The target is a DUF1573 domain-containing protein from a Candidatus Rokubacteria bacterium, possibly just one domain of it.

Target sequence: MSVMLIGLAMLAPASARGLAQTALARAEAQQAPGVRVEVRELKRTSGDTLTLRAVVVNDSDQKFKVAEGTSLSVPRIYLLDTANRRKYTVVRDEKAKCICSPSPMVKAKSRAEIWAKFGAPPEGVQKLTVVIPQFAPLENVPIRQ

Starting antibody Fv, numbered sequentially along each chain: VH: QVQLVQSGAEVKKPGSSVKVSCKASGGSIRIYPLSWVRQAPGQGLEWMGWIFSADDYTNYAQKFQGRVIITADESSNTAYMELNSLKSEDTAVYYCAKNEPERVGTGYQTSENPLDIWGQGTMVTVSS VL: DIVLTQTPLSLPVSLGDQASISCRSSQSLEDPNGLSELHWYLQKPGQSPKLLIYKISNRASGVPDRFSGSGSGTDFTLKISRVEAEDLGVYFCSQTQIDDRATFGAGTKLELK

The two are predicted to dock like this:
Amino acid sequence: MSVMLIGLAMLAPASARGLAQTALARAEAQQAPGVRVEVRELKRTSGDTLTLRAVVVNDSDQKFKVAEGTSLSVPRIYLLDTANRRKYTVVRDEKAKCICSPSPMVKAKSRAEIWAKFGAPPEGVQKLTVVIPQFAPLENVPIRQ
Amino acid sequence: QVQLVQSGAEVKKPGSSVKVSCKASGGSIRIYPLSWVRQAPGQGLEWMGWIFSADDYTNYAQKFQGRVIITADESSNTAYMELNSLKSEDTAVYYCAKNEPERVGTGYQTSENPLDIWGQGTMVTVSS
Amino acid sequence: DIVLTQTPLSLPVSLGDQASISCRSSQSLEDPNGLSELHWYLQKPGQSPKLLIYKISNRASGVPDRFSGSGSGTDFTLKISRVEAEDLGVYFCSQTQIDDRATFGAGTKLELK
């Protein structure tokens, strides 16, 4: 009984903790109860850029549009380096199109991924605040290689 | 390099409206935010609002909410500021001005950069 | 909105003098929830404003090194180490909030004694 209980606990199917996607940070939607965003990746990428990947999780009974208004993408995400008083907005091409994902409509009880590219901060910067409109700021998000 | 050329001076009666134009050359108005700032005679500068037409986004100073409309026509590369219900205290020089974009690789970003290029100004006089 | 208060409103100088202009904001510009940046403009008679200093201390292109900006929190200063005739005009401080809304100070007129 005791050995089997210990063995079962150690061999339990991947628990929510073991199979749960690990977030670098999470924030609640400010006006949509049951909706949150989880930052999965904030990584330096080629060409002196930084890539944000996040998941919007909708545990509510209503659909949720990630981008404000009629926007078809997520161009209004920004990053803050509060220690150096610097803001980073999403990179755009020569036609002002953001280098960012489409704006999902996240169905009730569903989730969707979003991503955006930014100019990379200097190498000494190891953390940023991630601001995704409609959500509380995600402070102290670590930058990965 | 971008240049901003504004429409000519106007004289208006109280209660009417004015629409000032700002034509850009040397670059598309789509690729940067463009602000409107006014200056009453002998007084300081007053920010009215801005437009970023690529995002269909405008932002107005609280003082001008409900009276100002800022628009852009990308085909003519021209921005407009319309101020309604004019009063004598609206007598001012009206400027358009743009933010400097920052290069990132082959692209750019439009962070909170200062207003670096200004139009020549348009005098609007409101008198009875 | 953030209010910027400049002092003095008029600053009489002789050429070669050092000049100092103050800008005080009604709220800290270092507030994490309202991070904003302070800039300085020079407007000469009959001209549009020209950017002089951005983000507190960075000189705009072509601005001589006799101009310097400093400060933090609510208190900011523009200094001119040796005033030249081309420096005469009205100086404005300006702040830009994180959502790009802006305000300006009332101006400081730098003029000959």

All structures and binding outcomes described here come from computation, and none has been measured.

## Variant 1: heavy-chain Q109E

Heavy-chain Gln109, in CDR-H3, makes only glancing contact with target Arg86, Tyr88, Thr89, Val90 and Gly119. Q109E keeps its shape but turns the neutral amide into a charged carboxylate.

The variant underperforms the starting design by a wide margin in silico and is discarded. No reliable binding pose emerges, so the cause can only be inferred. Despite the nearby target arginine, the surroundings are mostly uncharged, and a carboxylate may lose water there without finding a partner.

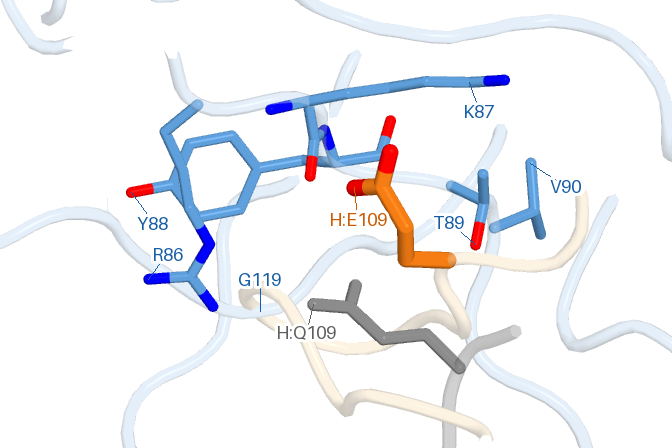
Heavy-chain Q109E laid onto the earlier pose near target Arg86 through Val90 and Gly119, with the old side chain gray, the new one orange and target residues blue. Throughout, dashed lines are the polar contacts of just the one model drawn; the discussion ignores those that don't recur across predictions.

## Variant 2: light-chain I98V

Light-chain Ile98, in CDR-L3, rests against target Tyr78, Leu80 and Lys87, and its backbone hydrogen-bonds to Lys87. I98V shortens the side chain by one carbon.

In silico, this variant underperforms, so isoleucine stays. Val98 has no consistent contact with the target, the pose shifts, and the backbones of light-chain Leu29 and Ser36 lose their hydrogen bonds to target Arg85. The full length of isoleucine is probably needed to reach this hydrophobic patch and hold the light chain in place.

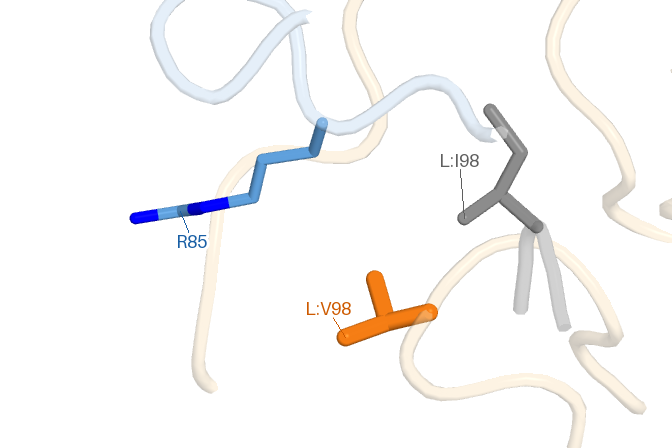
Light-chain I98V, with the old binder laid onto the new pose and target Arg85 drawn.

## Variant 3: heavy-chain S111D

The hydroxyl of heavy-chain Ser111, in CDR-H3, hydrogen-bonds to the backbone of target Lys87. S111D puts a larger, acidic group in its place.

The result is a variant that severely underperforms in silico and is dropped. The model cannot place it on the target with any certainty. Serine can donate a hydrogen bond to a backbone carbonyl, whereas aspartate can only accept one and would be repelled by that oxygen, which may explain the loss.

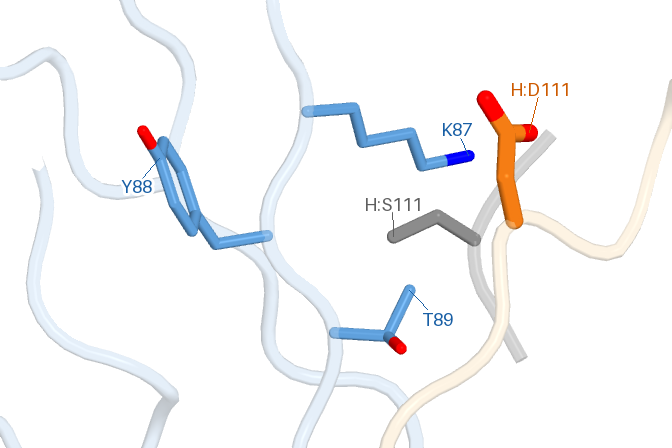
Heavy-chain S111D beside target Lys87, Tyr88 and Thr89.

## Variant 4: heavy-chain Y108T

Heavy-chain Tyr108, in CDR-H3, forms a backbone-to-backbone hydrogen bond with target Arg92 and lies against Arg92, Asp93 and Ala96 in a target loop. Y108T replaces the ring with a short, beta-branched side chain.

The variant underperforms in silico, leaving the parent sequence unchanged. The antibody adopts a different pose, in which Thr108 only grazes target Lys87 and Thr89. Threonine has a backbone too, yet the bond to Arg92 is gone, suggesting that the side chain helps position this stretch of CDR-H3.

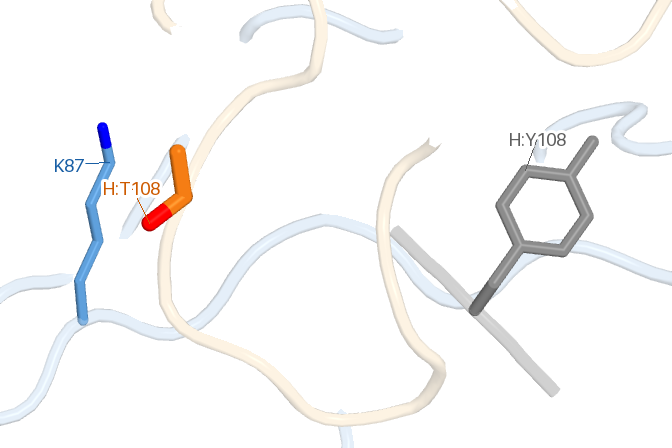
Heavy-chain Y108T, with the old binder laid onto the new pose and target Lys87 drawn.

## Variant 5: heavy-chain D55E

In CDR-H2, heavy-chain Asp55 touches target Pro75 and forms a salt bridge with Arg92. D55E keeps the charge and adds a methylene group.

This mutation underperforms in silico and is not kept. The salt bridge survives, but the Pro75 contact disappears and the pose moves. Heavy-chain Tyr57 leaves target Arg76, and heavy-chain Tyr108 trades Arg92 and Ala96 for Glu94, while light-chain Asn33 and Leu35 pick up target Leu80. The longer acid likely reaches the same partner only by displacing its neighbors.

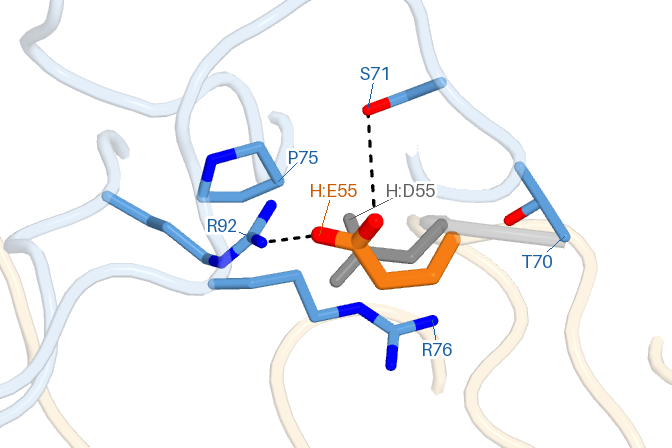
Heavy-chain D55E among target Thr70, Ser71, Pro75, Arg76 and Arg92.

## Variant 6: heavy-chain G107L

Heavy-chain Gly107, in CDR-H3, makes only slight contact with target Val91 and Arg92. G107L adds a hydrophobic side chain where there is none.

The variant outperforms the starting design in silico and becomes the parent sequence. Leu107 nestles against target Val91, Arg92, Asp93 and Ile99, and covering the nonpolar valine and isoleucine is the likely benefit. Heavy-chain Ile31 also gains target Ala96, and heavy-chain Gln109 hydrogen-bonds to the backbone of target Gly119. Meanwhile, heavy-chain Tyr108 moves its packing from Arg92 and Ala96 to Glu94, and light-chain Leu29 loses its bond to target Arg85.

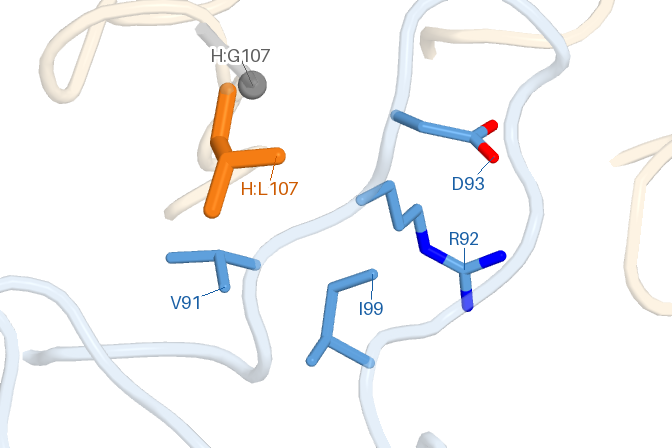
Heavy-chain G107L with target Val91, Arg92, Asp93 and Ile99.

## Variant 7: light-chain G34Y

Light-chain Gly34, in CDR-L1, just brushes target Thr82. G34Y introduces a large aromatic ring and restricts the backbone.

In silico the variant outperforms the parent sequence, and Tyr34 is carried forward. The new ring makes no lasting contact with the target, but its neighbors change. Light-chain Ser36 gains a backbone hydrogen bond to target Arg85, light-chain Glu37 gains a salt bridge to the same arginine, and light-chain Leu35 moves from Arg85 to Leu80. The benefit seems indirect, perhaps from settling CDR-L1 into a shape that suits Arg85.

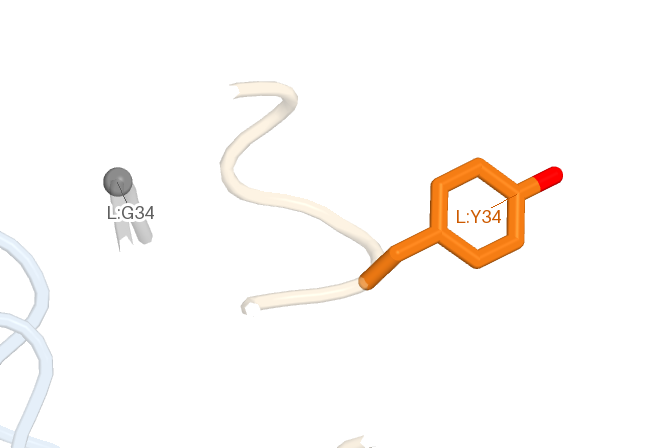
Light-chain G34Y, with the old binder laid onto the new pose and no target residue close enough to draw.

## Variant 8: heavy-chain Y108G

In the current parent sequence, heavy-chain Tyr108 still pairs its backbone with target Arg92, and it lies against Asp93 and Glu94. Y108G removes the side chain altogether.

The glycine variant underperforms in silico and is set aside. The pose shifts, leaving Gly108 in faint contact with target Tyr88 and Gly119 and without the Arg92 bond. Heavy-chain Glu102 loses its salt bridge to target Arg86, and new contacts, including a salt bridge from heavy-chain Glu112 to target Lys87, evidently do not compensate. Like threonine, glycine may be unable to keep the loop aligned with the target.

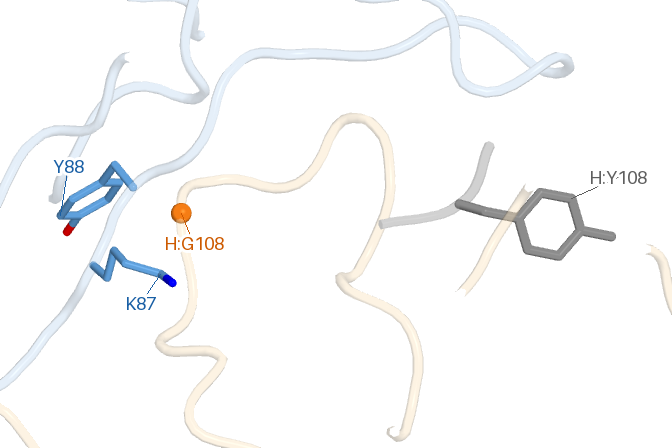
Heavy-chain Y108G, with the old binder laid onto the new pose and target Lys87 and Tyr88 drawn.

## Variant 9: heavy-chain T110Q

Heavy-chain Thr110, in CDR-H3, sits against target Thr89 and hydrogen-bonds to it through its own backbone. T110Q substitutes a longer, unbranched polar side chain.

This variant outperforms in silico, making it the new parent sequence. Gln110 keeps the same hydrogen bond and the same packing, so the contacts do not explain the gain.

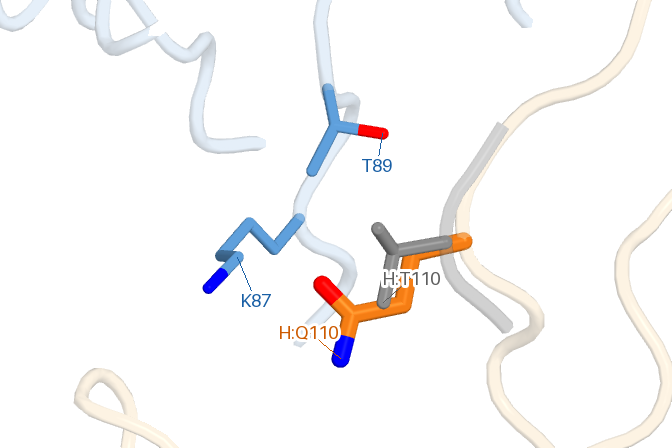
Heavy-chain T110Q next to target Lys87 and Thr89.

## Variant 10: heavy-chain R30Y

Heavy-chain Arg30, in CDR-H1, now only skims target Lys95 and Ala96. R30Y exchanges its positive charge for an aromatic ring.

The variant performs on a par with the parent sequence in silico, and arginine is retained. Tyr30 does settle against target Ala96, but this contact at the rim of the interface apparently adds little.

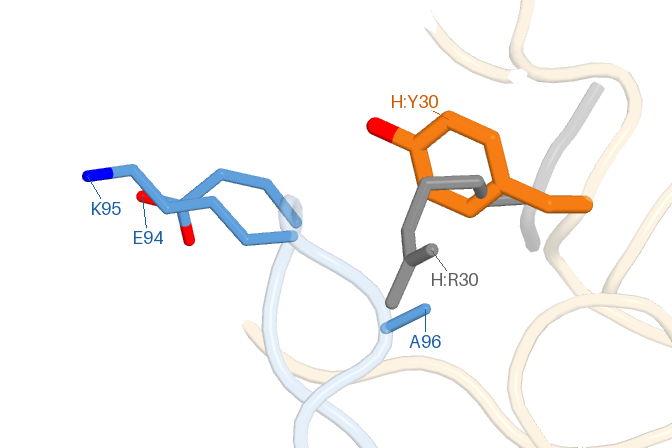
Heavy-chain R30Y near target Glu94, Lys95 and Ala96.

## Variant 11: heavy-chain E112K

Heavy-chain Glu112, in CDR-H3, lies against target Arg86 and forms a salt bridge with it. E112K reverses the charge.

With lysine, the design underperforms in silico, and the mutation is rejected. Lys112 loses Arg86 and only grazes target Arg85, while light-chain Lys55 loses a hydrogen bond to the Arg85 backbone. The target strand here runs Arg85, Arg86, Lys87, so an added positive charge is probably repelled.

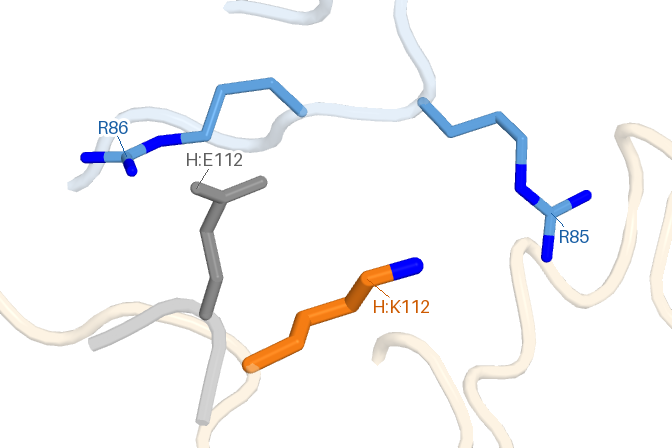
Heavy-chain E112K with target Arg85 and Arg86.

## Variant 12: heavy-chain R30M

R30M replaces heavy-chain Arg30, still in light contact with target Lys95 and Ala96, with a flexible, uncharged methionine.

Performance in silico is essentially unchanged, so the parent sequence stands. Met30 makes only marginal contact with target Ala96. Since arginine, tyrosine and methionine fare alike, this position seems to contribute little to predicted binding.

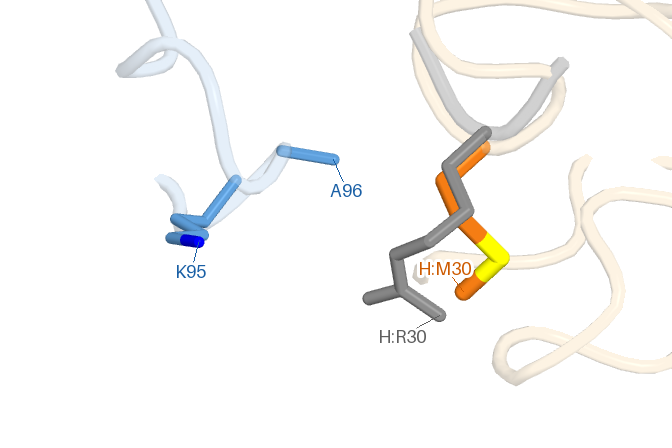
Heavy-chain R30M beside target Lys95 and Ala96.

## Variant 13: heavy-chain Y108F

Y108F removes just the hydroxyl from heavy-chain Tyr108, which lies against target Asp93 and Glu94 and shares a backbone hydrogen bond with Arg92.

The variant roughly matches the parent sequence in silico and is not adopted. Phe108 preserves all of these contacts, although light-chain Leu35 loses target Leu80. The hydroxyl appears dispensable as long as the backbone remains paired with Arg92.

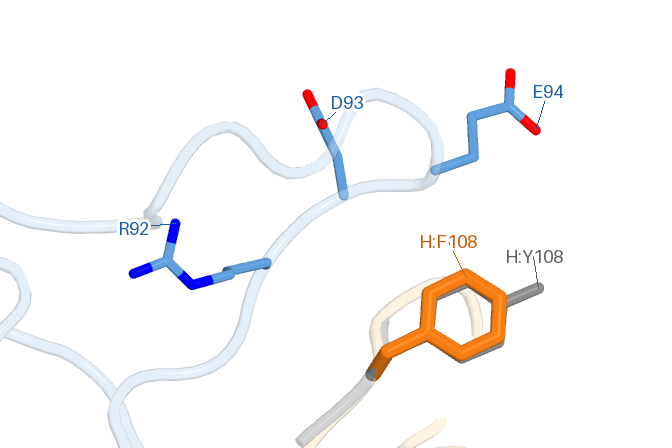
Heavy-chain Y108F against target Arg92, Asp93 and Glu94.

## Variant 14: heavy-chain Y108L + light-chain L29A

Heavy-chain Y108L swaps the ring that touches target Asp93 and Glu94, on the residue bonded to Arg92, for an aliphatic side chain. Light-chain L29A trims a CDR-L1 residue whose backbone again hydrogen-bonds to target Arg85.

Together, Y108L + L29A outperform the parent sequence in silico, and both are carried forward. Leu108 keeps the backbone bond to Arg92 but gives up the packing, and Ala29 keeps the bond to Arg85. Heavy-chain Val104 gains target Asp48, while heavy-chain Leu107 loses Arg92. Neither mutation is tested alone, so neither can be given the credit. The pair does show that position 108 can hold its backbone bond without an aromatic ring.

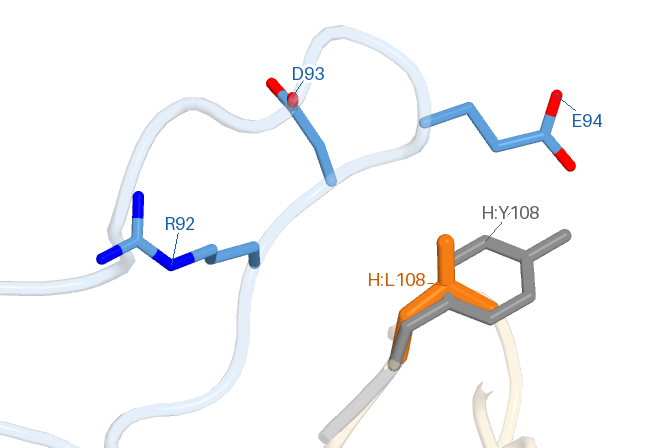
Heavy-chain Y108L with target Arg92, Asp93 and Glu94.

## Variant 15: heavy-chain R103K

Heavy-chain Arg103 lies in CDR-H3 but has no persistent contact with the target. R103K exchanges one basic side chain for another.

In silico, the two are about level, and Arg103 remains. Lys103 does not engage the target either, which fits a conservative change outside the contact surface.

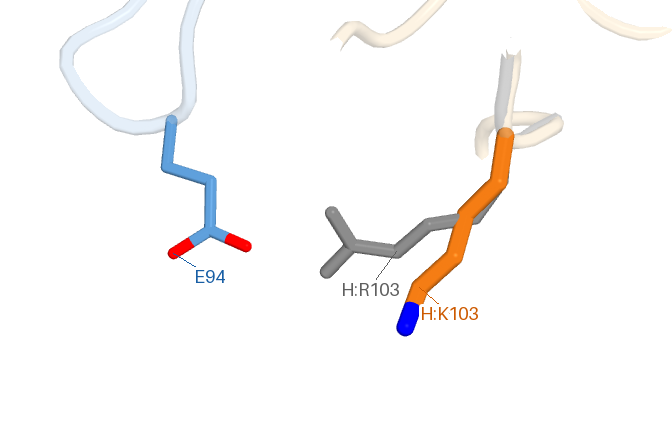
Heavy-chain R103K with target Glu94 drawn.

## Variant 16: heavy-chain F52Y

Heavy-chain Phe52, in CDR-H2, rests on target Arg92. F52Y adds a hydroxyl to the ring.

The variant neither outperforms nor underperforms appreciably in silico, so phenylalanine is kept. Tyr52 loses the Arg92 packing and only brushes target Arg76. Other heavy-chain residues also hold Arg92, which may make this contact expendable.

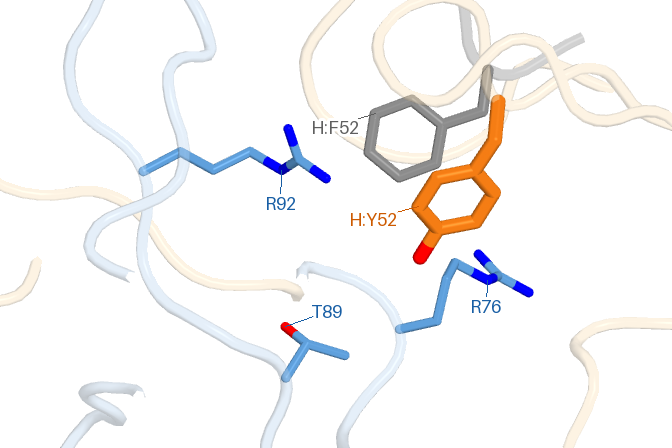
Heavy-chain F52Y among target Arg76, Thr89 and Arg92.

## Variant 17: heavy-chain Y32F

Heavy-chain Tyr32, in CDR-H1, lies against target Arg92 and hydrogen-bonds to the backbone of Val90. Y32F takes away its hydroxyl.

The outcome in silico is much the same as for the parent sequence, which keeps its tyrosine. Phe32 stays on Arg92 but cannot bond to Val90. That hydrogen bond may do little more than repay the cost of removing water from the hydroxyl.

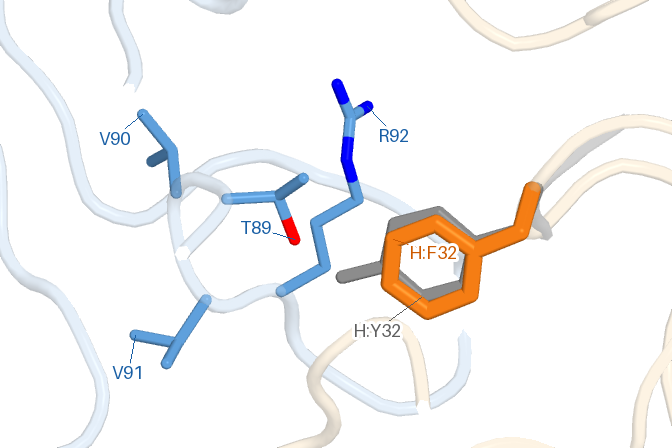
Heavy-chain Y32F near target Thr89, Val90, Val91 and Arg92.

## The final design and what the target favors

The best design is variant 14, carrying heavy-chain G107L + Y108L + T110Q and light-chain L29A + G34Y. It far outperforms the starting design in silico, and its interface is predicted with confidence.

Final sequence: VH: QVQLVQSGAEVKKPGSSVKVSCKASGGSIRIYPLSWVRQAPGQGLEWMGWIFSADDYTNYAQKFQGRVIITADESSNTAYMELNSLKSEDTAVYYCAKNEPERVGTLLQQSENPLDIWGQGTMVTVSS VL: DIVLTQTPLSLPVSLGDQASISCRSSQSAEDPNYLSELHWYLQKPGQSPKLLIYKISNRASGVPDRFSGSGSGTDFTLKISRVEAEDLGVYFCSQTQIDDRATFGAGTKLELK

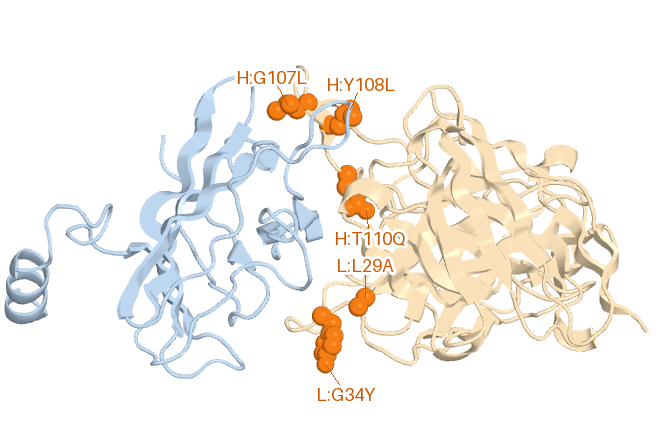
The final complex, with the target pale blue, the binder pale orange and side chains that differ from the start shown as orange spheres.

The predictions favor a binder that follows the target from Arg85 to Arg92 with backbone hydrogen bonds: light-chain Ala29 and Ser36 to Arg85, light-chain Ile98 to Lys87, heavy-chain Gln110 to Thr89 and heavy-chain Leu108 to Arg92. Position 108 keeps its bond with tyrosine, phenylalanine or leucine, but not with threonine or glycine.

They also favor acids placed opposite the target's basic residues. Light-chain Glu37 meets Arg85, heavy-chain Glu102 and Glu112 face Arg86, light-chain Asp100 meets Lys87, and heavy-chain Asp55 meets Arg92. Hydrophobic side chains suit two patches, with heavy-chain Leu107 on target Val91 and Ile99, and light-chain Ile98 on target Tyr78 and Leu80. Light-chain Tyr34 appears to help indirectly, while heavy-chain positions 30, 32, 52 and 103 tolerate the substitutions tried.

Above all, the predictions disfavor acids at heavy-chain Gln109 and Ser111, close though both are to the basic strand. They also argue against a positive charge at heavy-chain 112, a longer acid at heavy-chain 55 and a shorter side chain at light-chain 98.